The target is the small ribosomal subunit protein bS6 from a Poribacteria bacterium: MRRLYETIFIINPDSENAVFEQTIADVRNLIESNGYEVKKLDPWGRRRLAYEVKGHTEGYYVLMVFESEPDFIEQLQRHYRITESIIKYMVVNFEGNLTQPLPEAAENQTEEVSNIEQGSEGVEK

The starting binder is a nanobody of 120 residues: DVQLVESGGGLVQPGGSLRLSCAASGDISSILSMGWYRQAPGKQRELVATISQDGYTFYADSVKGRFTISRDNAKNTVYLQMNSLRPEDTAVYYCNATVPGDGIYYDDYWGQGTLVTVSS

Predicted starting complex, target first:
Amino acid sequence: MRRLYETIFIINPDSENAVFEQTIADVRNLIESNGYEVKKLDPWGRRRLAYEVKGHTEGYYVLMVFESEPDFIEQLQRHYRITESIIKYMVVNFEGNLTQPLPEAAENQTEEVSNIEQGSEGVEK
Amino acid sequence: DVQLVESGGGLVQPGGSLRLSCAASGDISSILSMGWYRQAPGKQRELVATISQDGYTFYADSVKGRFTISRDNAKNTVYLQMNSLRPEDTAVYYCNATVPGDGIYYDDYWGQGTLVTVSS
């Protein structure tokens, strides 16, 4: 059964623009090549991190909302883990529709999909 | 806050063209990306096109080659040029802006929508 998911991945801010574009394209292509649909794709650009990650105080943030089967999520997270340009990532259930904002700071993540895994080193939301 | 005002919708014959506009006002310096979504009767709202502040564009497969998103930063306006329109493009088109919150949090802002009807 397909569900909506939200993912944010953060790209090494010292990367060249071609790397930003390729990293985004690779994630989009991974989702679409598995027969799934990207519902929202927002490259936010460079933003400060809450604390240092892998020697960086900034990262290049990208948001995607997509529809997939739950068993695809492990494949997406594996892609993130092996992609050296990605310094931090998360995947959560998208509990609203596409028109609803994320809840304010009181509830930062949803863990409704079993075994959803955050892949980051030294960073907590 | 950000306010979005869409315009340019209307009735058009198949094969025709329309240009939608979305003017942004308010705290616009914080906008990270803007985009167009559409909702046909009885269907879920779907992505049409997005454009980031640094110029990256993304299109739904169903509109690639026919629609073009662009941005005029001097006017704080995003456009959707729709060419080769088909009856299945009939929908209410909504403008969206994404504004950062703290950390990974964000807010979406939406316009009121503009109706596009492509009649055969």

The site spans strands of the target, including the stretch from Glu37 to Trp44, a neighbouring helix carrying Ile24 and Arg28, and a loop from Phe94 to Leu102. Residues are numbered sequentially along each chain, without an antibody numbering scheme. Nothing here was measured: every structure and outcome is a computed prediction. Each variant is compared with the running best, which at first is the starting nanobody.

## Thr98Trp

Thr98Trp in the binder's CDR3 is expected to lower affinity for the target. Threonine hydrogen-bonds to the target's Lys40 and Asp42 and rests against Trp44. With tryptophan, no reliable binding position emerges. The swap removes the hydroxyl and probably crowds a snug polar spot.

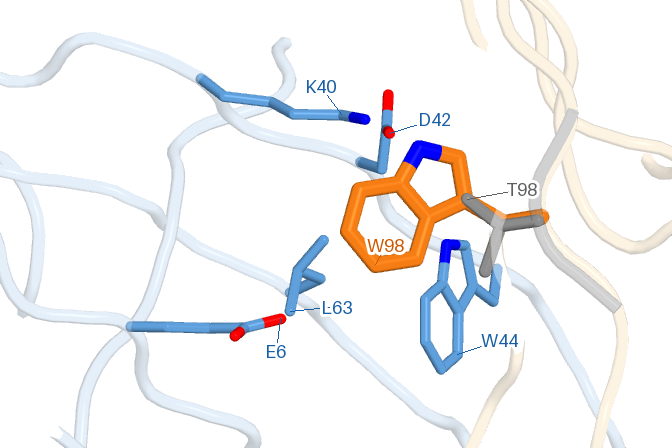
Thr98Trp near the target's Lys40, Asp42 and Trp44, with the old side chain gray, the new one orange and target residues blue. Here and below, any dashes link polar atoms that lie close in one sampled model; some don't hold up in repeat predictions, and the text doesn't count them.

## Asn96Arg

The predicted effect of Asn96Arg, at the base of CDR3, is that binding gets neither stronger nor weaker. Asparagine only grazes the target's Lys40. Arginine forms a salt bridge with the target's Asp42 but also puts positive charge beside Lys40, so attraction and repulsion may cancel.

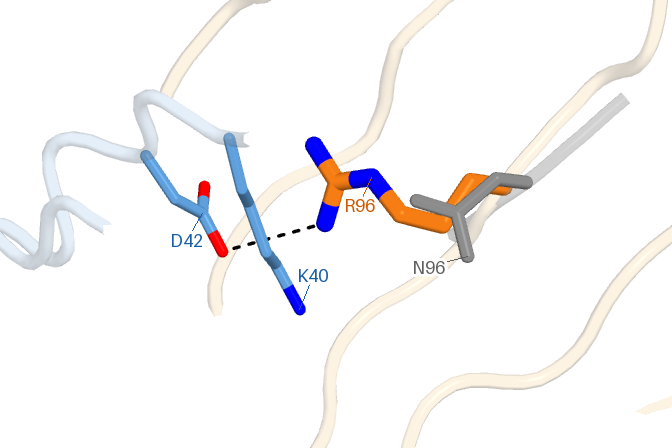
Asn96Arg beside the target's Lys40 and Asp42.

## Thr50Asp

For Thr50Asp in CDR2, predicted affinity falls below the running best. Threonine makes slight contact with the target's Leu41, and the aspartate variant cannot be placed with confidence. A carboxylate is plausibly costly so near a leucine and the target's acidic Asp42.

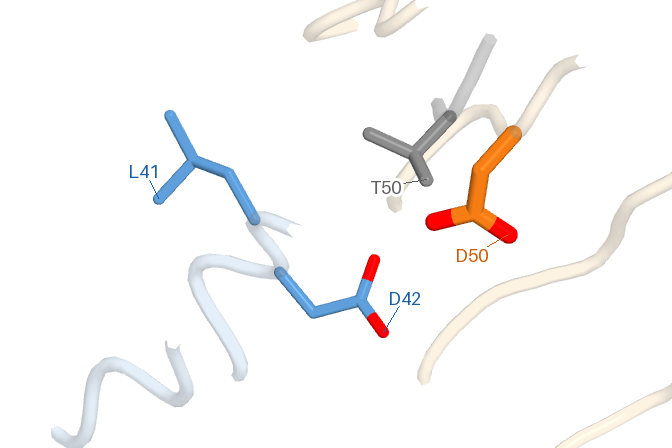
Thr50Asp with the target's Leu41 and Asp42.

## Ser52Thr

Ser52Thr in CDR2 is expected to leave affinity intact. Serine sits against the target's Pro43, whereas threonine hardly reaches it. The binder shifts and its Pro100 meets the target's Trp44, perhaps making up the difference.

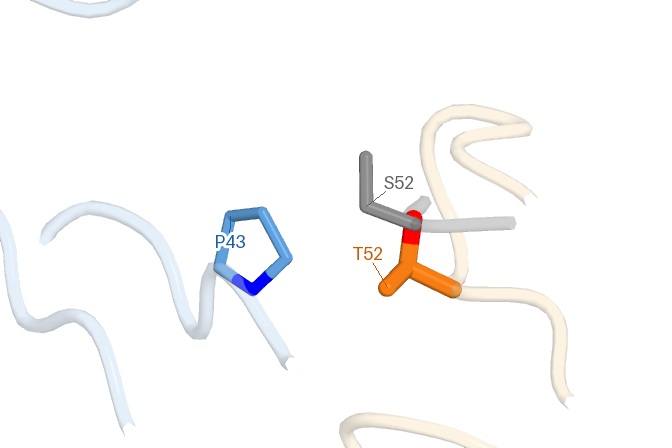
Ser52Thr next to the target's Pro43.

## Tyr106Val

The predicted effect of Tyr106Val in CDR3 is weaker binding. Tyrosine hydrogen-bonds to the target's Glu6 while lying against Trp44, Leu63 and Leu102. Valine has neither the hydroxyl nor the broad ring, which may be why this variant finds no convincing fit.

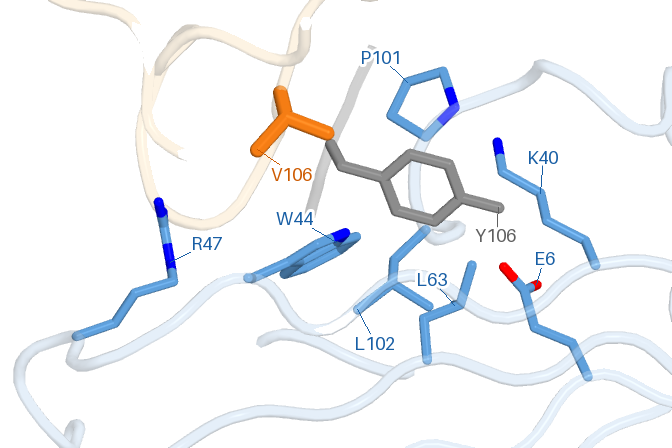
Tyr106Val among the target's Glu6, Trp44, Leu63 and Leu102.

## Leu32Trp

With Leu32Trp in CDR1, predicted affinity stays level with the running best. Leucine leans on the target's Trp44, and tryptophan keeps that contact while extending to Arg47. There is room for a large ring, but the extra surface seems to buy little.

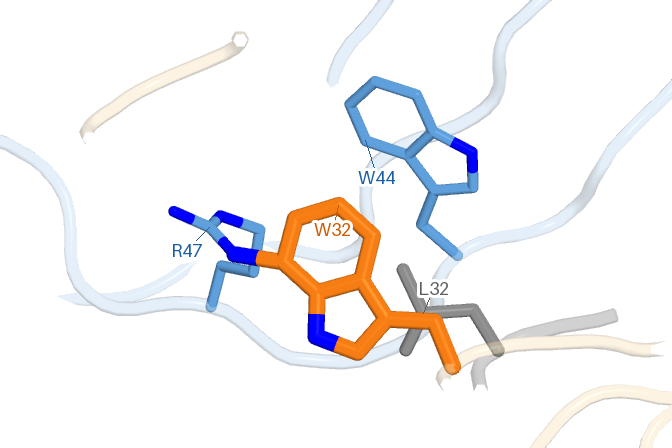
Leu32Trp against the target's Trp44 and Arg47.

## Tyr106Ile

Tyr106Ile in the binder is expected to reduce affinity. As with valine, the modelled complex is too uncertain to read. Isoleucine is larger but still cannot hydrogen-bond to the target's Glu6 or lay a flat face against Trp44. Hydrophobicity alone appears insufficient, though these swaps cannot separate the ring's contribution from the hydroxyl's.

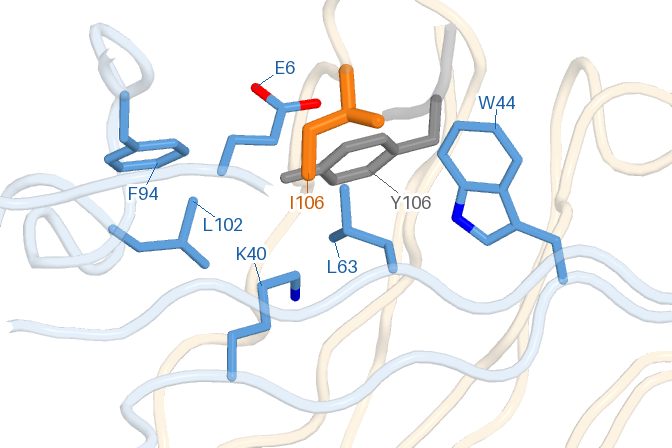
Tyr106Ile with the target's Glu6, Trp44, Leu63 and Leu102.

## Ser52Asp

Ser52Asp is predicted to make binding weaker. Serine's contact with the target's Pro43 gives way to a complex with no dependable arrangement. Since threonine is tolerated, charge is the more probable problem: proline offers a carboxylate nothing to pair with.

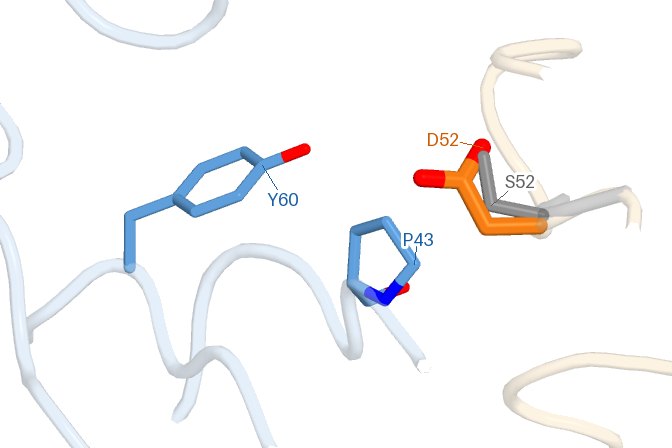
Ser52Asp, laid onto the earlier design's pose, near the target's Pro43 and Tyr60.

## Pro100Lys

Pro100Lys in CDR3 retains the predicted affinity of the running best. Proline brushes the target's Arg47, and lysine lies more fully along it. Any benefit may be offset by their shared positive charge or by a looser loop.

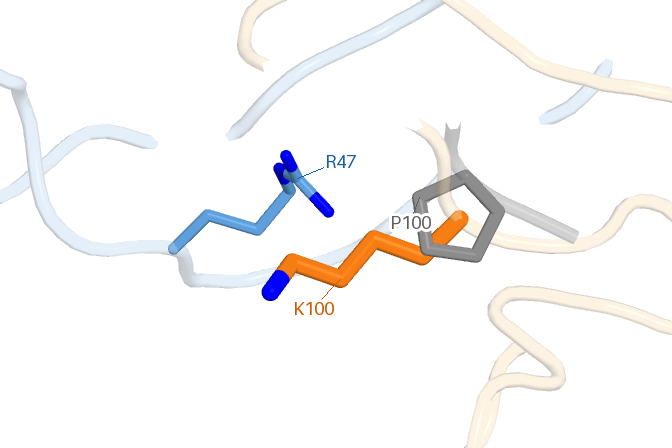
Pro100Lys beside the target's Arg47, with the old binder laid onto the new pose.

## Gly103Pro

Gly103Pro in CDR3 is expected to leave affinity about where it is. Glycine skims the target's Arg47, and proline skims both Arg47 and Lys125. The loop apparently accepts a stiffer backbone, but gains no substantial contact.

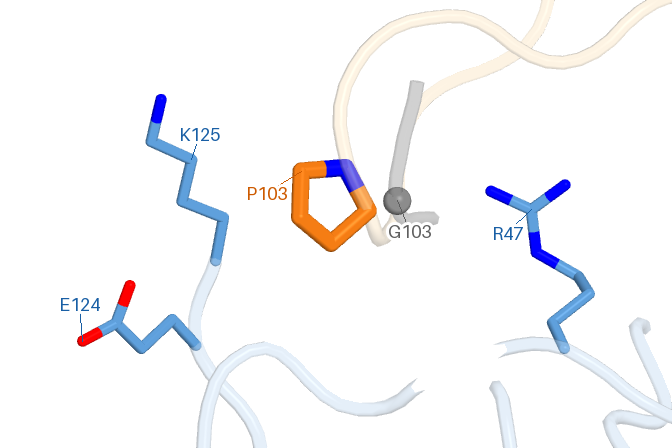
Gly103Pro with the target's Arg47, Glu124 and Lys125.

## Phe58Lys

The computed result of Phe58Lys in CDR2 is looser binding. Phenylalanine covers the target's Arg28 and Leu41, while the lysine variant has no well-defined place on the target. An aromatic face suits both arginine and leucine; lysine gives that up and may be repelled by Arg28.

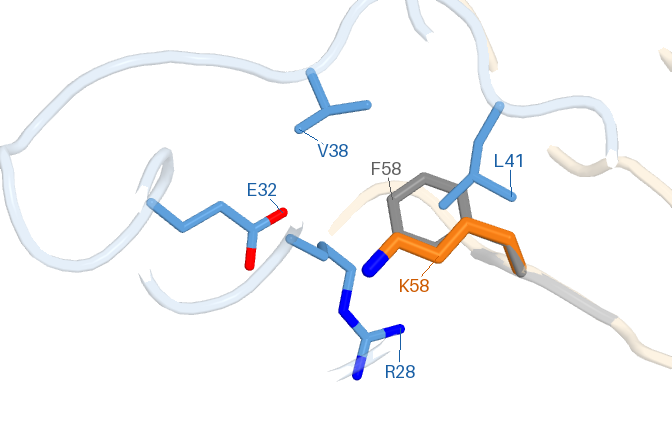
Phe58Lys, laid onto the earlier design's pose, near the target's Arg28, Val38 and Leu41.

## Asn96Lys

For Asn96Lys, predicted affinity matches the running best. Lysine replaces asparagine's faint contact with a like charge near the target's Lys40, and the binder moves. Its Leu47 and Phe58 now touch Lys40, but its Thr98 loses the hydrogen bond to Asp42 and its Asp108 loses the salt bridge to Lys40. This looks like an even trade, and the starting nanobody remains the running best.

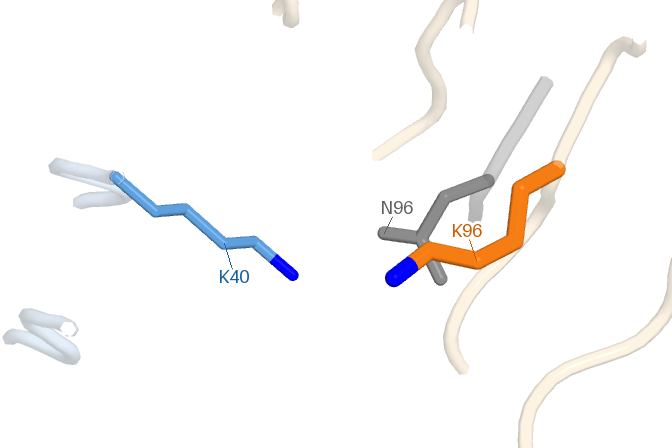
Asn96Lys facing the target's Lys40.

## Leu32Asn

Leu32Asn in CDR1 is expected to raise affinity by a large margin. Asparagine keeps leucine's contact with the target's Trp44 and adds hydrogen bonds to Asp42 and the backbone of Pro43. Given that tryptophan brings no gain here, the position seems to reward polar pairing over bulk.

The binder also resettles. Its framework residues Gln39 and Arg45 meet the target's Pro101 and Leu102, respectively, while its Thr98 gives up the hydrogen bond to Asp42 and presses against Lys40. This variant becomes the running best, and Asn32 is carried forward.

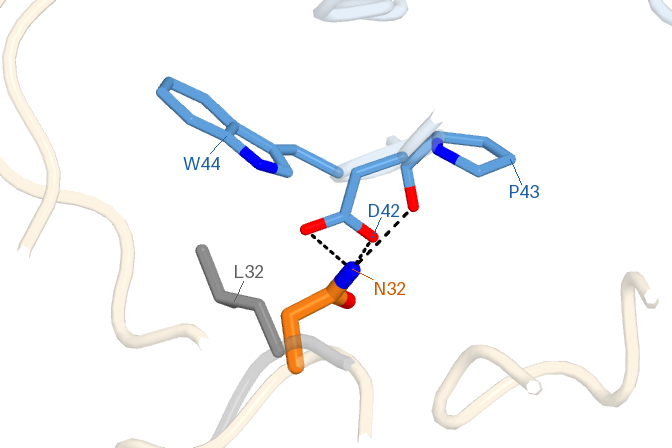
Leu32Asn at the target's Asp42, Pro43 and Trp44, with the old binder laid onto the new pose.

## Gly103Leu

The modelled effect of Gly103Leu is that binding weakens. Glycine now lies at the fringe of the target's Ile8 and Trp44, and leucine adds only a glancing touch on Tyr61. The binder shifts, and its Thr98 stops pressing against the target's Lys40. Proline was tolerated before Asn32 arrived, so the trouble may be leucine's greater reach or the changed setting.

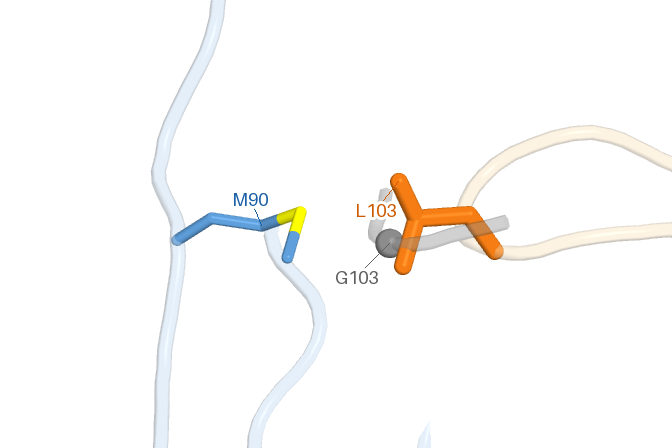
Gly103Leu near the target's Met90.

## Tyr56Trp

With Tyr56Trp in CDR2, predicted affinity drops relative to the running best. Tyrosine sits on the target's Ile24, Leu41 and Pro43. Tryptophan keeps Ile24 but trades the others for Asn17, Phe20, Glu21 and Tyr60.

As the binder moves, its Asn32 loses the hydrogen bonds to the target's Asp42 and Pro43, and its Gln39 leaves Pro101. New bonds from the binder's Asn32 and Thr50 to the target backbone apparently do not compensate. A bigger ring can touch more of the target while spoiling the fit elsewhere.

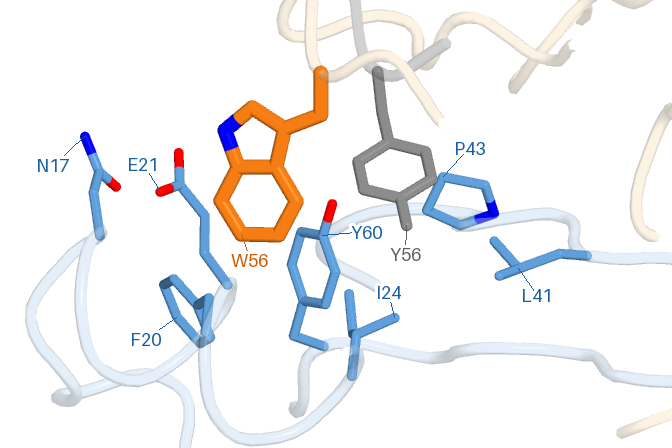
Tyr56Trp among the target's Asn17, Phe20, Glu21, Ile24, Leu41, Pro43 and Tyr60.

## Ile104Thr

Ile104Thr in CDR3 is expected to increase affinity. Isoleucine contacts the target's Ile8, Met90 and Val92, and the smaller threonine keeps the first two. That local change does not explain the gain, which may arise in the framework.

There, the binder's Tyr37 hydrogen-bonds to the backbone of the target's Lys39 and joins the binder's Trp110 against Leu98, although the binder's Tyr106 loses a contact with Lys40. The running best now carries both Asn32 and Thr104.

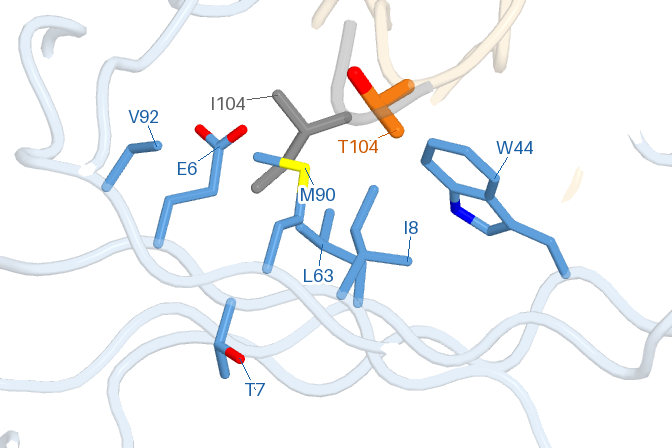
Ile104Thr by the target's Ile8, Met90 and Val92.

## Tyr105Arg

Tyr105Arg in CDR3 is predicted to make binding much weaker. Tyrosine is only marginally in contact with the target's Trp44, as is arginine, which also grazes Gln109 and Glu111. Such light contacts cannot account for the drop.

The binder shifts, however: its Tyr37 loses the target's Lys39 and Leu98, and its Gln39 loses Pro101, despite new contacts from its Arg45 and Thr50. The tyrosine may help hold CDR3 in a shape that seats the framework.

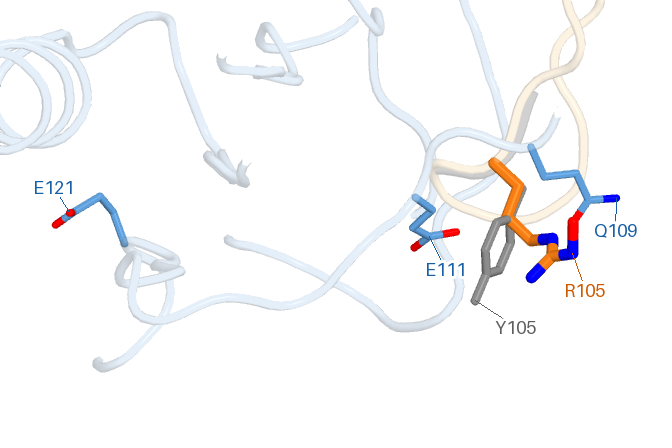
Tyr105Arg with the target's Gln109, Glu111 and Glu121.

## Phe58Met

For Phe58Met, predicted affinity falls far below the running best. Phenylalanine spans the target's Arg28, Val38 and Leu41, but methionine misses Leu41. The binder moves, picking up contacts with the target's Asp42 and Lys39. Meanwhile its Tyr37 leaves Leu98, and its Arg45 loses both Leu102 and a backbone hydrogen bond with Thr99. With lysine also unfavorable, the rigid aromatic ring seems to be what matters.

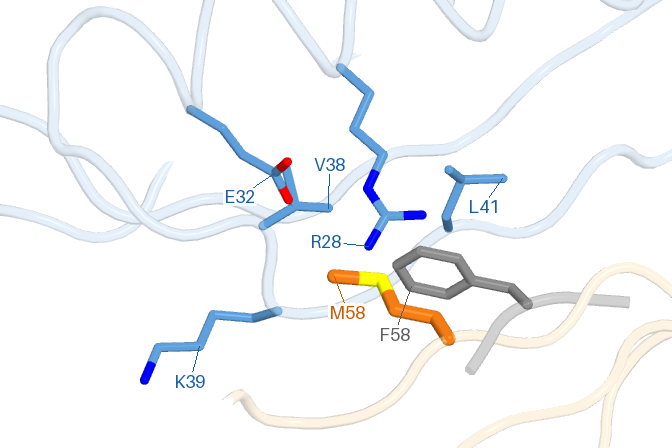
Phe58Met against the target's Arg28, Val38 and Leu41.

## What this target wants

The overall best design is Leu32Asn/Ile104Thr: DVQLVESGGGLVQPGGSLRLSCAASGDISSINSMGWYRQAPGKQRELVATISQDGYTFYADSVKGRFTISRDNAKNTVYLQMNSLRPEDTAVYYCNATVPGDGTYYDDYWGQGTLVTVSS

It is predicted to bind far more strongly than the starting nanobody, with moderate confidence in the modelled interface.

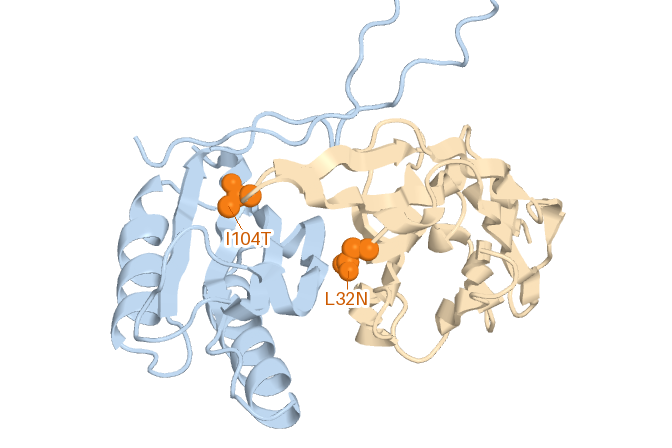
The whole final complex, with the target pale blue, the binder pale orange and the Leu32Asn/Ile104Thr side chains as orange spheres.

The predictions favor compact polar side chains along the target's Lys40 to Trp44 stretch. The binder's Asn32 and Ser33 hydrogen-bond to Asp42, while its Thr98 and Asp108 pair with Lys40. They also favor three aromatics on the binder: Tyr56 over the target's Ile24, Leu41 and Pro43, Phe58 across Arg28, Val38 and Leu41, and Tyr106 between Glu6, Trp44 and Leu63.

In CDR3, threonine is preferred to isoleucine at 104, and tyrosine is worth keeping at 105 despite its slight contact. The framework's Tyr37, Gln39, Arg45 and Trp110 hold the target's Asn97 to Leu102 loop, although no swap tests them directly.

The predictions argue against aspartate at binder positions 50 and 52, tryptophan at 56 and 98, leucine at 103, arginine at 105, and non-aromatic replacements at 58 and 106. Positive charge at 96 or 100 brings no expected gain. Above all, they favor side chains that fit locally while keeping both the loops and the framework seated on the target.